Redesigning a helical minibinder against a bacterial transcriptional regulator

The starting design was a 74-residue minibinder that lay against its target, a transcriptional regulator from Bacilli (possibly a single domain of it), mainly through its third and fourth helices.

Target sequence: MILYKLGSIRTNNFNDPEIMKKIGSMWENVFNKYDIENANMYAVYEEYESDYKGDYTLSLYTTKEYDADTIEVSLNDMTLYRCENREEIPKVWAKIWEDEEQNIIERKYDRDFEQYNSDNTINILISTK

Starting binder: VESEEAKELLEEVESASSVEDFVEVFKKYAKNKDIIYDVYKVVFKKAKKGDKKYQKIAFLLPRIYQYYSPEEYQ

On binder helix 3, Y37, Y40 and F44 covered the target's F14 to M20 stretch, where a loop runs into a helix. On helix 4, F59, L60 and R63 gathered around target W93, while Y67 reached target Y116. Below, target residues are always marked as such, and all others belong to the binder. The structures and the effects on binding were all computed, and none has been tested experimentally. Each trial was made from, and compared with, the best design up to that point, called the parent sequence.

1. Introducing E20->D, Y40->S and R63->G gave a large decline in predicted binding. Y40 had covered target I19 and M20, and R63 had lain against target Y45 and W93, whereas E20 only grazed target K91. The variant could not be placed reliably, plausibly because serine and glycine removed packing from both main binding helices at once.

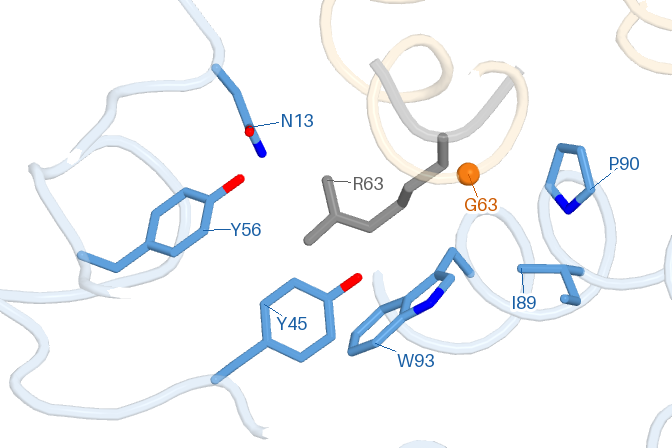
R63->G near target Y45, Y56 and W93, with the old side chain in gray, the new in orange and target residues in blue. Each close-up shows one of several predicted models, with close polar atoms joined by dashes; the discussion ignores those that don't recur across predictions.

2. Under the K56->M, P62->Y and Y67->K variant, the modelled interaction was strongly disfavoured, and no dependable binding mode emerged. Methionine could not keep the salt bridge from K56 to target E98, and lysine was a poor mimic of Y67, which had hydrogen-bonded to target E114 and Y116. Tyrosine may also have been too bulky where P62 met target I19.

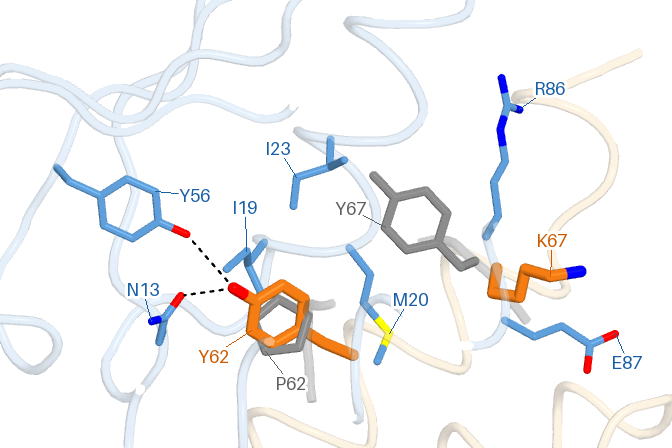
P62->Y and Y67->K with target I19, M20, R86 and E87.

3. The binder was altered by F59->M, S69->L and P70->L, and its predicted grip was greatly tightened. Neither S69 nor P70 had made lasting contact. Now L69 rested on target I23 and W27, and L70 on target W27, N38, R86 and Y116, with a backbone hydrogen bond to that asparagine. M59 traded target W93 for target F14. Burying more nonpolar surface probably helped, although the whole binder also shifted, and K52 lost its salt bridge while K27 gained one to target E87. This became the parent sequence.

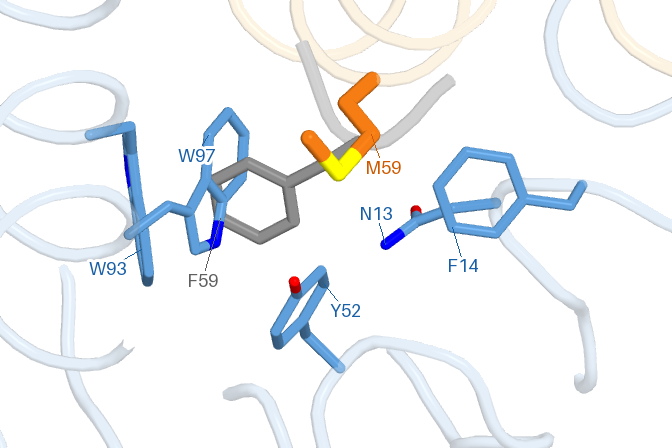
F59->M among target F14, Y52, W93 and W97.

4. With Y40->R and K48->W came a steep fall in computed binding. The Y40 ring had spanned target P17, I19 and M20, but arginine only brushed the last two, suggesting that a flexible, charged side chain covered this nonpolar patch poorly. W48 exchanged the lysine's hydrogen bond to target N15 for packing there and a bond to the backbone of target F14.

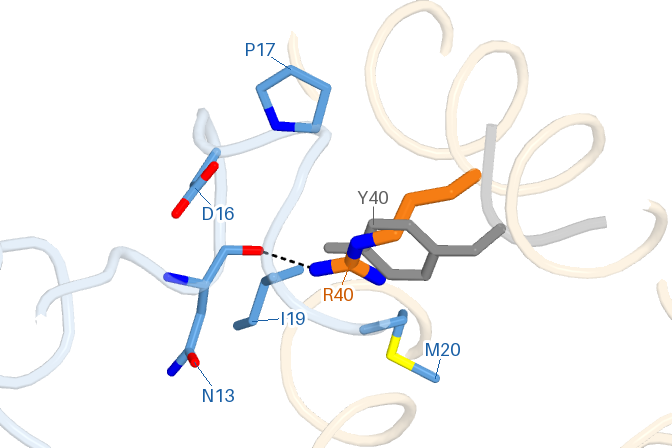
Y40->R beside target P17, I19 and M20.

5. Under L69->Y and E71->A, interaction with the target was predicted to be disfavoured. Y69 stayed on target W27 and hydrogen-bonded to target E28, but left target I23. A71 still touched target R86 but could not form the salt bridge. These losses apparently outweighed the new contacts, including those Y73 made around target I36 and M41.

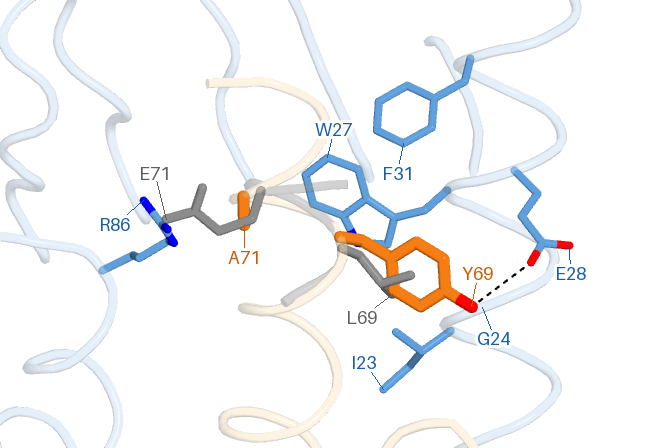
L69->Y and E71->A with target I23, W27, E28 and R86.

6. The binder took on V19->N, Y37->H and E71->T, which loosened its modelled grip. Polar N19 gave up the valine's packing against target P90 and K91, and the smaller H37 kept target K21 but no longer reached target M20. T71 hardly met target R86, so that salt bridge was again missing. Any of these changes could have contributed.

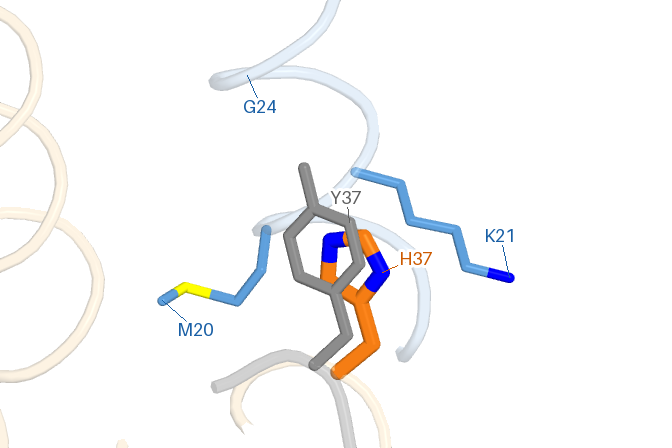
Y37->H next to target M20, K21 and G24.

7. Introducing E20->D, Y65->F and L70->N produced essentially no shift in predicted binding. D20 preserved the salt bridge to target K91, and F65 added target I23 to the tyrosine's contacts. N70 held on to target W27 and Y116 while losing target N38 and R86. Small gains and losses may have cancelled, and the parent sequence was retained.

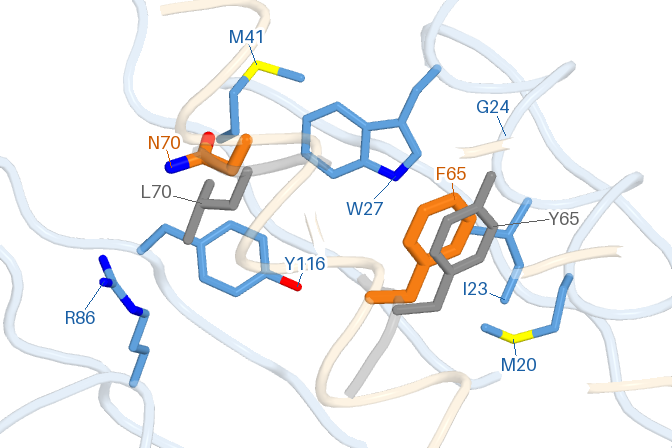
L70->N and Y65->F with target M20, I23, W27 and Y116.

8. In the F44->W, R63->N and Q66->L variant, the computed interaction was heavily disfavoured. F44 had lain along target F14 to P17, whereas W44 packed only against the proline, with a hydrogen bond to the backbone of target F14. N63 bonded to target Y45 but covered less of the aromatic cluster than arginine had. L66 reached target L58 at the cost of hydrogen bonds to target W27 and Y45. Thinner packing and lost polar pairing were both plausible causes.

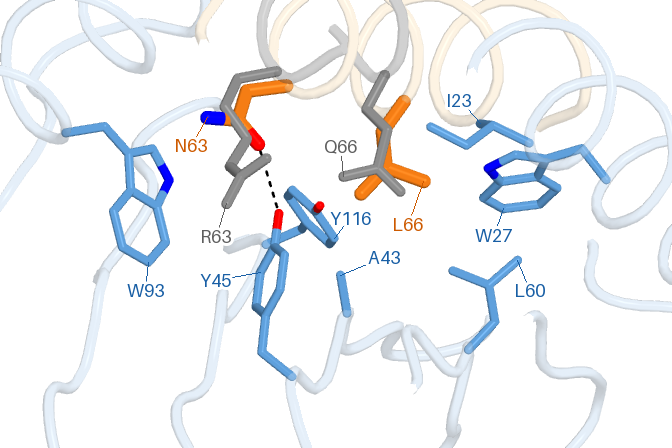
Q66->L and R63->N among target I23, W27, Y45 and W93.

9. The binder was altered by A58->M and Y67->L, and its expected grip was thereby tightened. A58 had scarcely reached target N13, while the longer methionine settled against target F14. Y67, which in this parent leaned only on target R86, gave way to a leucine that also met target E87 and P90. Closer packing at either site could explain the gain, and both substitutions were carried forward.

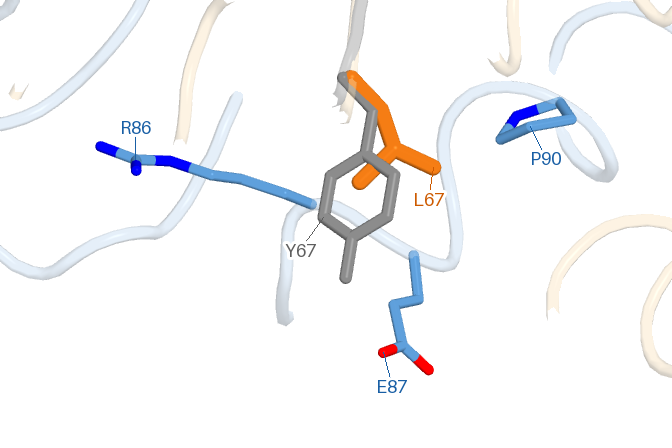
Y67->L beside target R86, E87 and P90.

10. Introducing K27->F, Y40->K and L70->G brought a large drop in modelled binding. F27 forfeited the salt bridge to target E87 and found no stable partner. K40 kept only target M20 from the tyrosine's patch, and glycine left almost nothing where L70 had sat against target W27, R86 and Y116. With every site diminished, the cost could not be assigned to one.

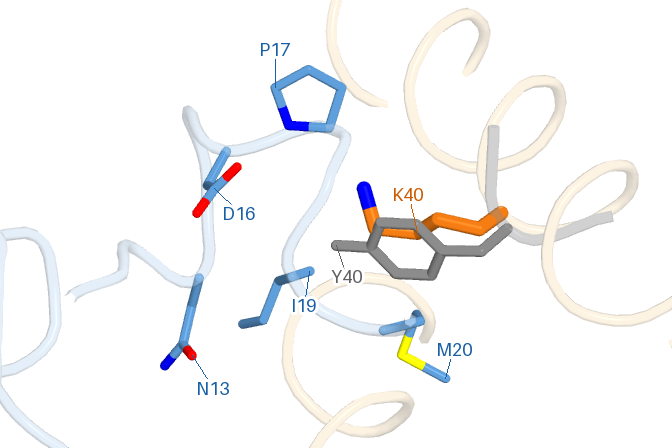
Y40->K near target P17, I19 and M20.

11. Under Y37->F and K41->M, the predicted interaction was practically unaffected. F37 lay on target M20 and K21 just as tyrosine had, suggesting that the hydroxyl was dispensable. M41 replaced a salt bridge to target E18 with nonpolar contact to target P17, perhaps an even exchange. Neither substitution was kept.

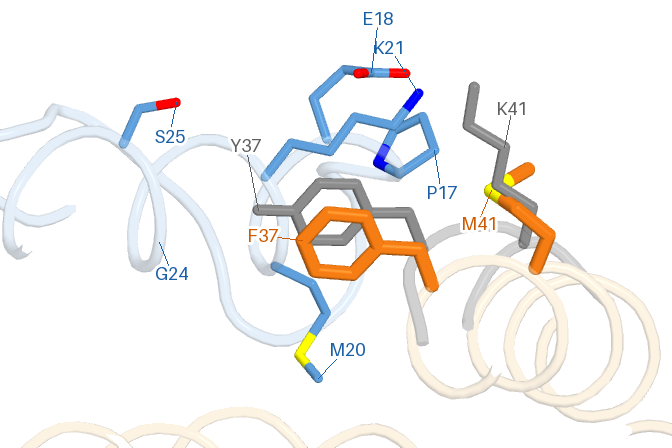
Y37->F and K41->M with target P17, E18, M20 and K21.

12. The binder received I36->F, K41->I and P62->Q, and its computed grip was greatly loosened. The already marginal contact at position 36 disappeared, and I41 lost the salt bridge to target E18 while only skimming target P17. Q62 hydrogen-bonded to the backbone of target N13 but left target M20. The compact proline may have fitted against target I19 and M20 in a way a longer, polar residue could not.

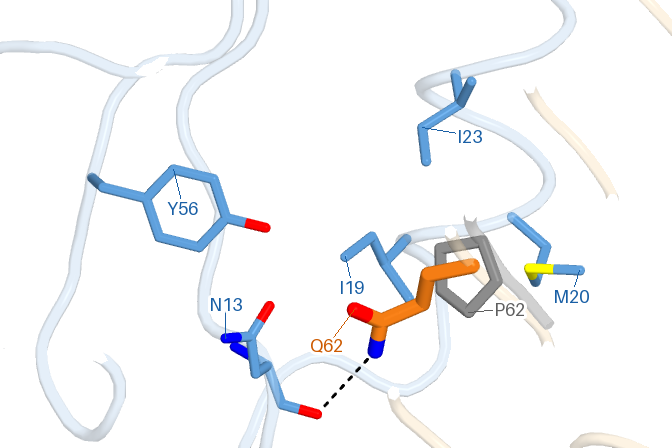
P62->Q among target N13, I19 and M20.

13. Introducing Y40->K, L67->E and L70->V led to a sharp decline in expected binding. K40 failed to cover target P17, and V70 lost target N38, including the backbone hydrogen bond. E67 gave up target P90 and put a negative charge beside both target R86 and target E87. The recurring loss with a basic residue at position 40 pointed to that site, though it was never changed alone.

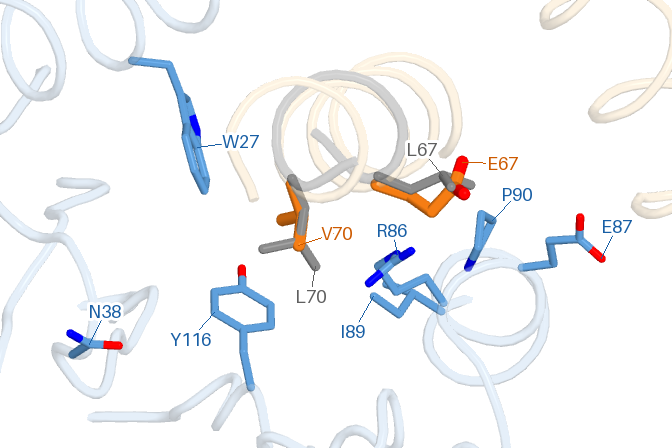
L70->V and L67->E with target W27, N38, R86, E87 and P90.

14. Under the L61->M, Y65->F and Q66->N variant, the modelled interaction was favoured. M61 remained on target M20, F65 added target I23, and N66 also met that isoleucine, keeping the hydrogen bond to target W27 but not the one to target Y45. On helix 2, V19 moved from target K91 onto target R86 and E87. Since Y65->F had appeared in trial 7 without net benefit, the gain may have come from its neighbours or from the combination. This became the parent sequence.

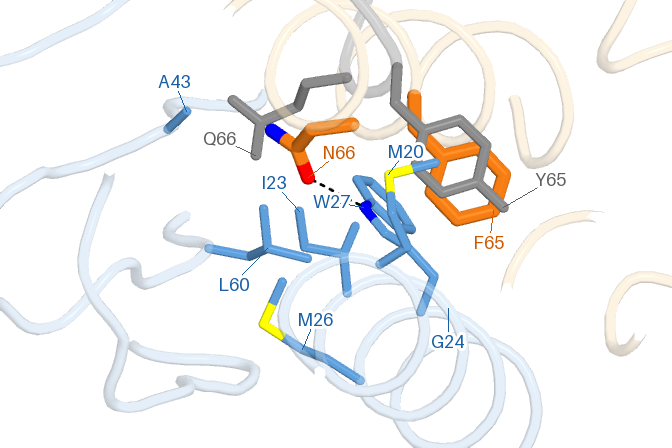
Q66->N and Y65->F beside target M20, I23, G24 and W27.

15. The binder was altered by D38->Q, M58->A and R63->K, and its predicted grip slackened. Position 38 made no persistent contact in either form, which directed suspicion to the other two. Alanine surrendered the packing on target F14. K63 still lay against target Y45 and W93 and even hydrogen-bonded to the tyrosine, so the contacts showed no obvious penalty there. V19 also slipped off target R86 and E87.

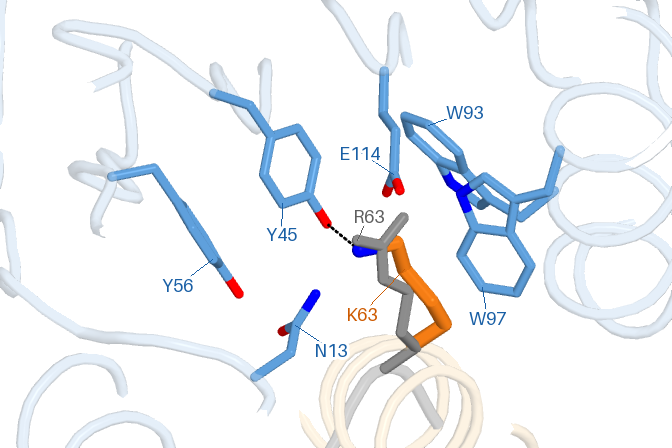
R63->K among target Y45, Y56, W93 and W97.

16. With Y40->Q, F44->Q and M61->F came a decline in computed binding. Both glutamines found backbone hydrogen bonds, Q40 to target P17 and Q44 to target N13 and D16, while F61 stayed on target M20. The new bonds seemingly did not repay the loss of aromatic rings along the loop, perhaps because an amide must shed bound water to form them.

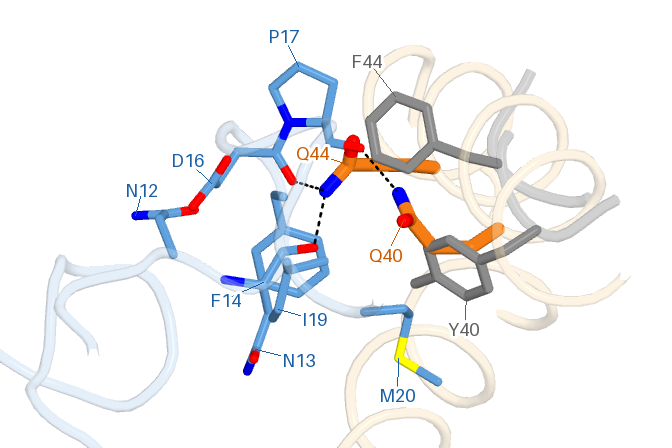
F44->Q and Y40->Q along target N13, F14, D16, P17 and I19.

17. Under F44->Y, M61->L and F65->Y, interaction with the target was expected to be disfavoured. Y44 and L61 kept the partners of the residues they replaced, and Y65 lost only target G24, so local contacts explained little. The substitutions at 61 and 65 undid part of trial 14, and V19 again left target R86 and E87, hinting at a subtle change in seating.

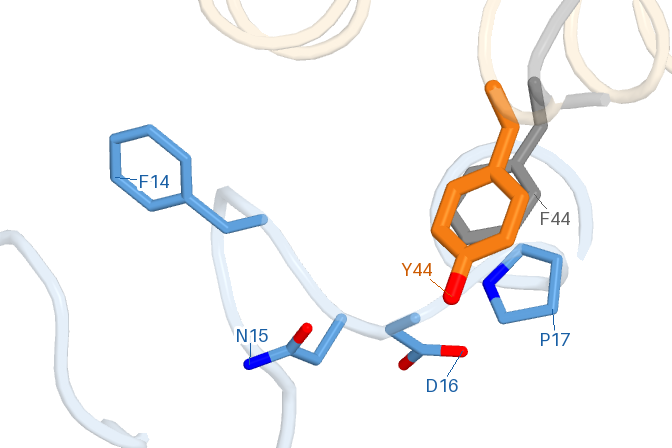
F44->Y against target F14, N15, D16 and P17.

18. The binder was altered by Y37->F, Y40->Q and F44->Q, and its modelled grip was thereby loosened. F37 preserved its contacts, Q40 lost target P17, and Q44 again bonded to the loop backbone instead of lying along target N15 to P17. Because Y37->F had been tolerated in trial 11 and the same glutamines featured in trial 16, that pair was the likeliest cause.

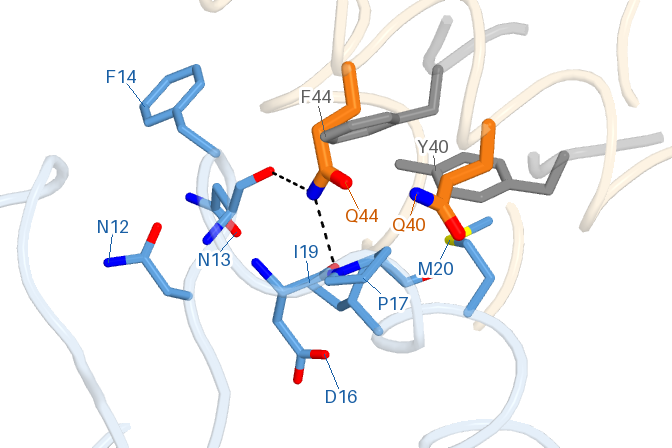
F44->Q and Y40->Q with target N13, D16, P17, I19 and M20.

The best design overall came from trial 14, with a confidently modelled interface and far better predicted binding than the start. It carried A58->M, F59->M, L61->M, Y65->F, Q66->N, Y67->L, S69->L and P70->L, all on helix 4.

Final binder: VESEEAKELLEEVESASSVEDFVEVFKKYAKNKDIIYDVYKVVFKKAKKGDKKYQKIMMLMPRIFNLYLLEEYQ

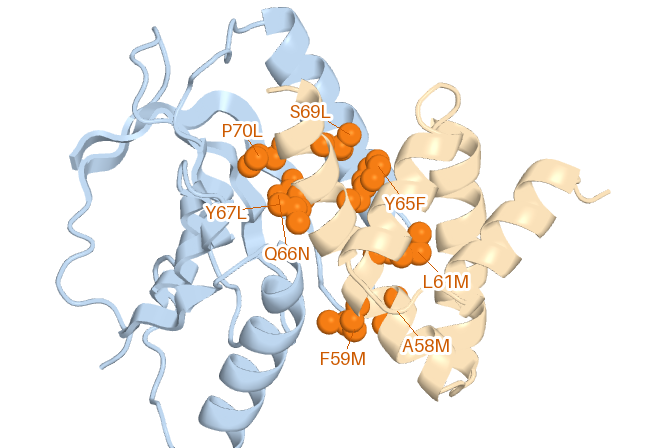
The final complex, with the target in pale blue, the binder in pale orange and side chains that differ from the start as orange spheres.

Although substitutions always came in groups, the predictions overall favoured a long, largely nonpolar face on helix 4. That meant methionines at 58 and 59 against target F14, then M61, a compact P62 and F65 around target M20, L67 toward target R86 and I89, and leucines at 69 and 70 on target W27. On helix 3 they favoured keeping aromatic rings at 37, 40 and 44 over target N15 to K21. Polar residues were favoured where they had a definite partner: R63 against target Y45 and W93, an amide at 66 bonded to target W27, and E71 paired with target R86. The models argued against charged or small polar replacements for Y40, exchanging F44, enlarging P62, shortening R63, and giving up broad packing for hydrogen bonds to the target's loop.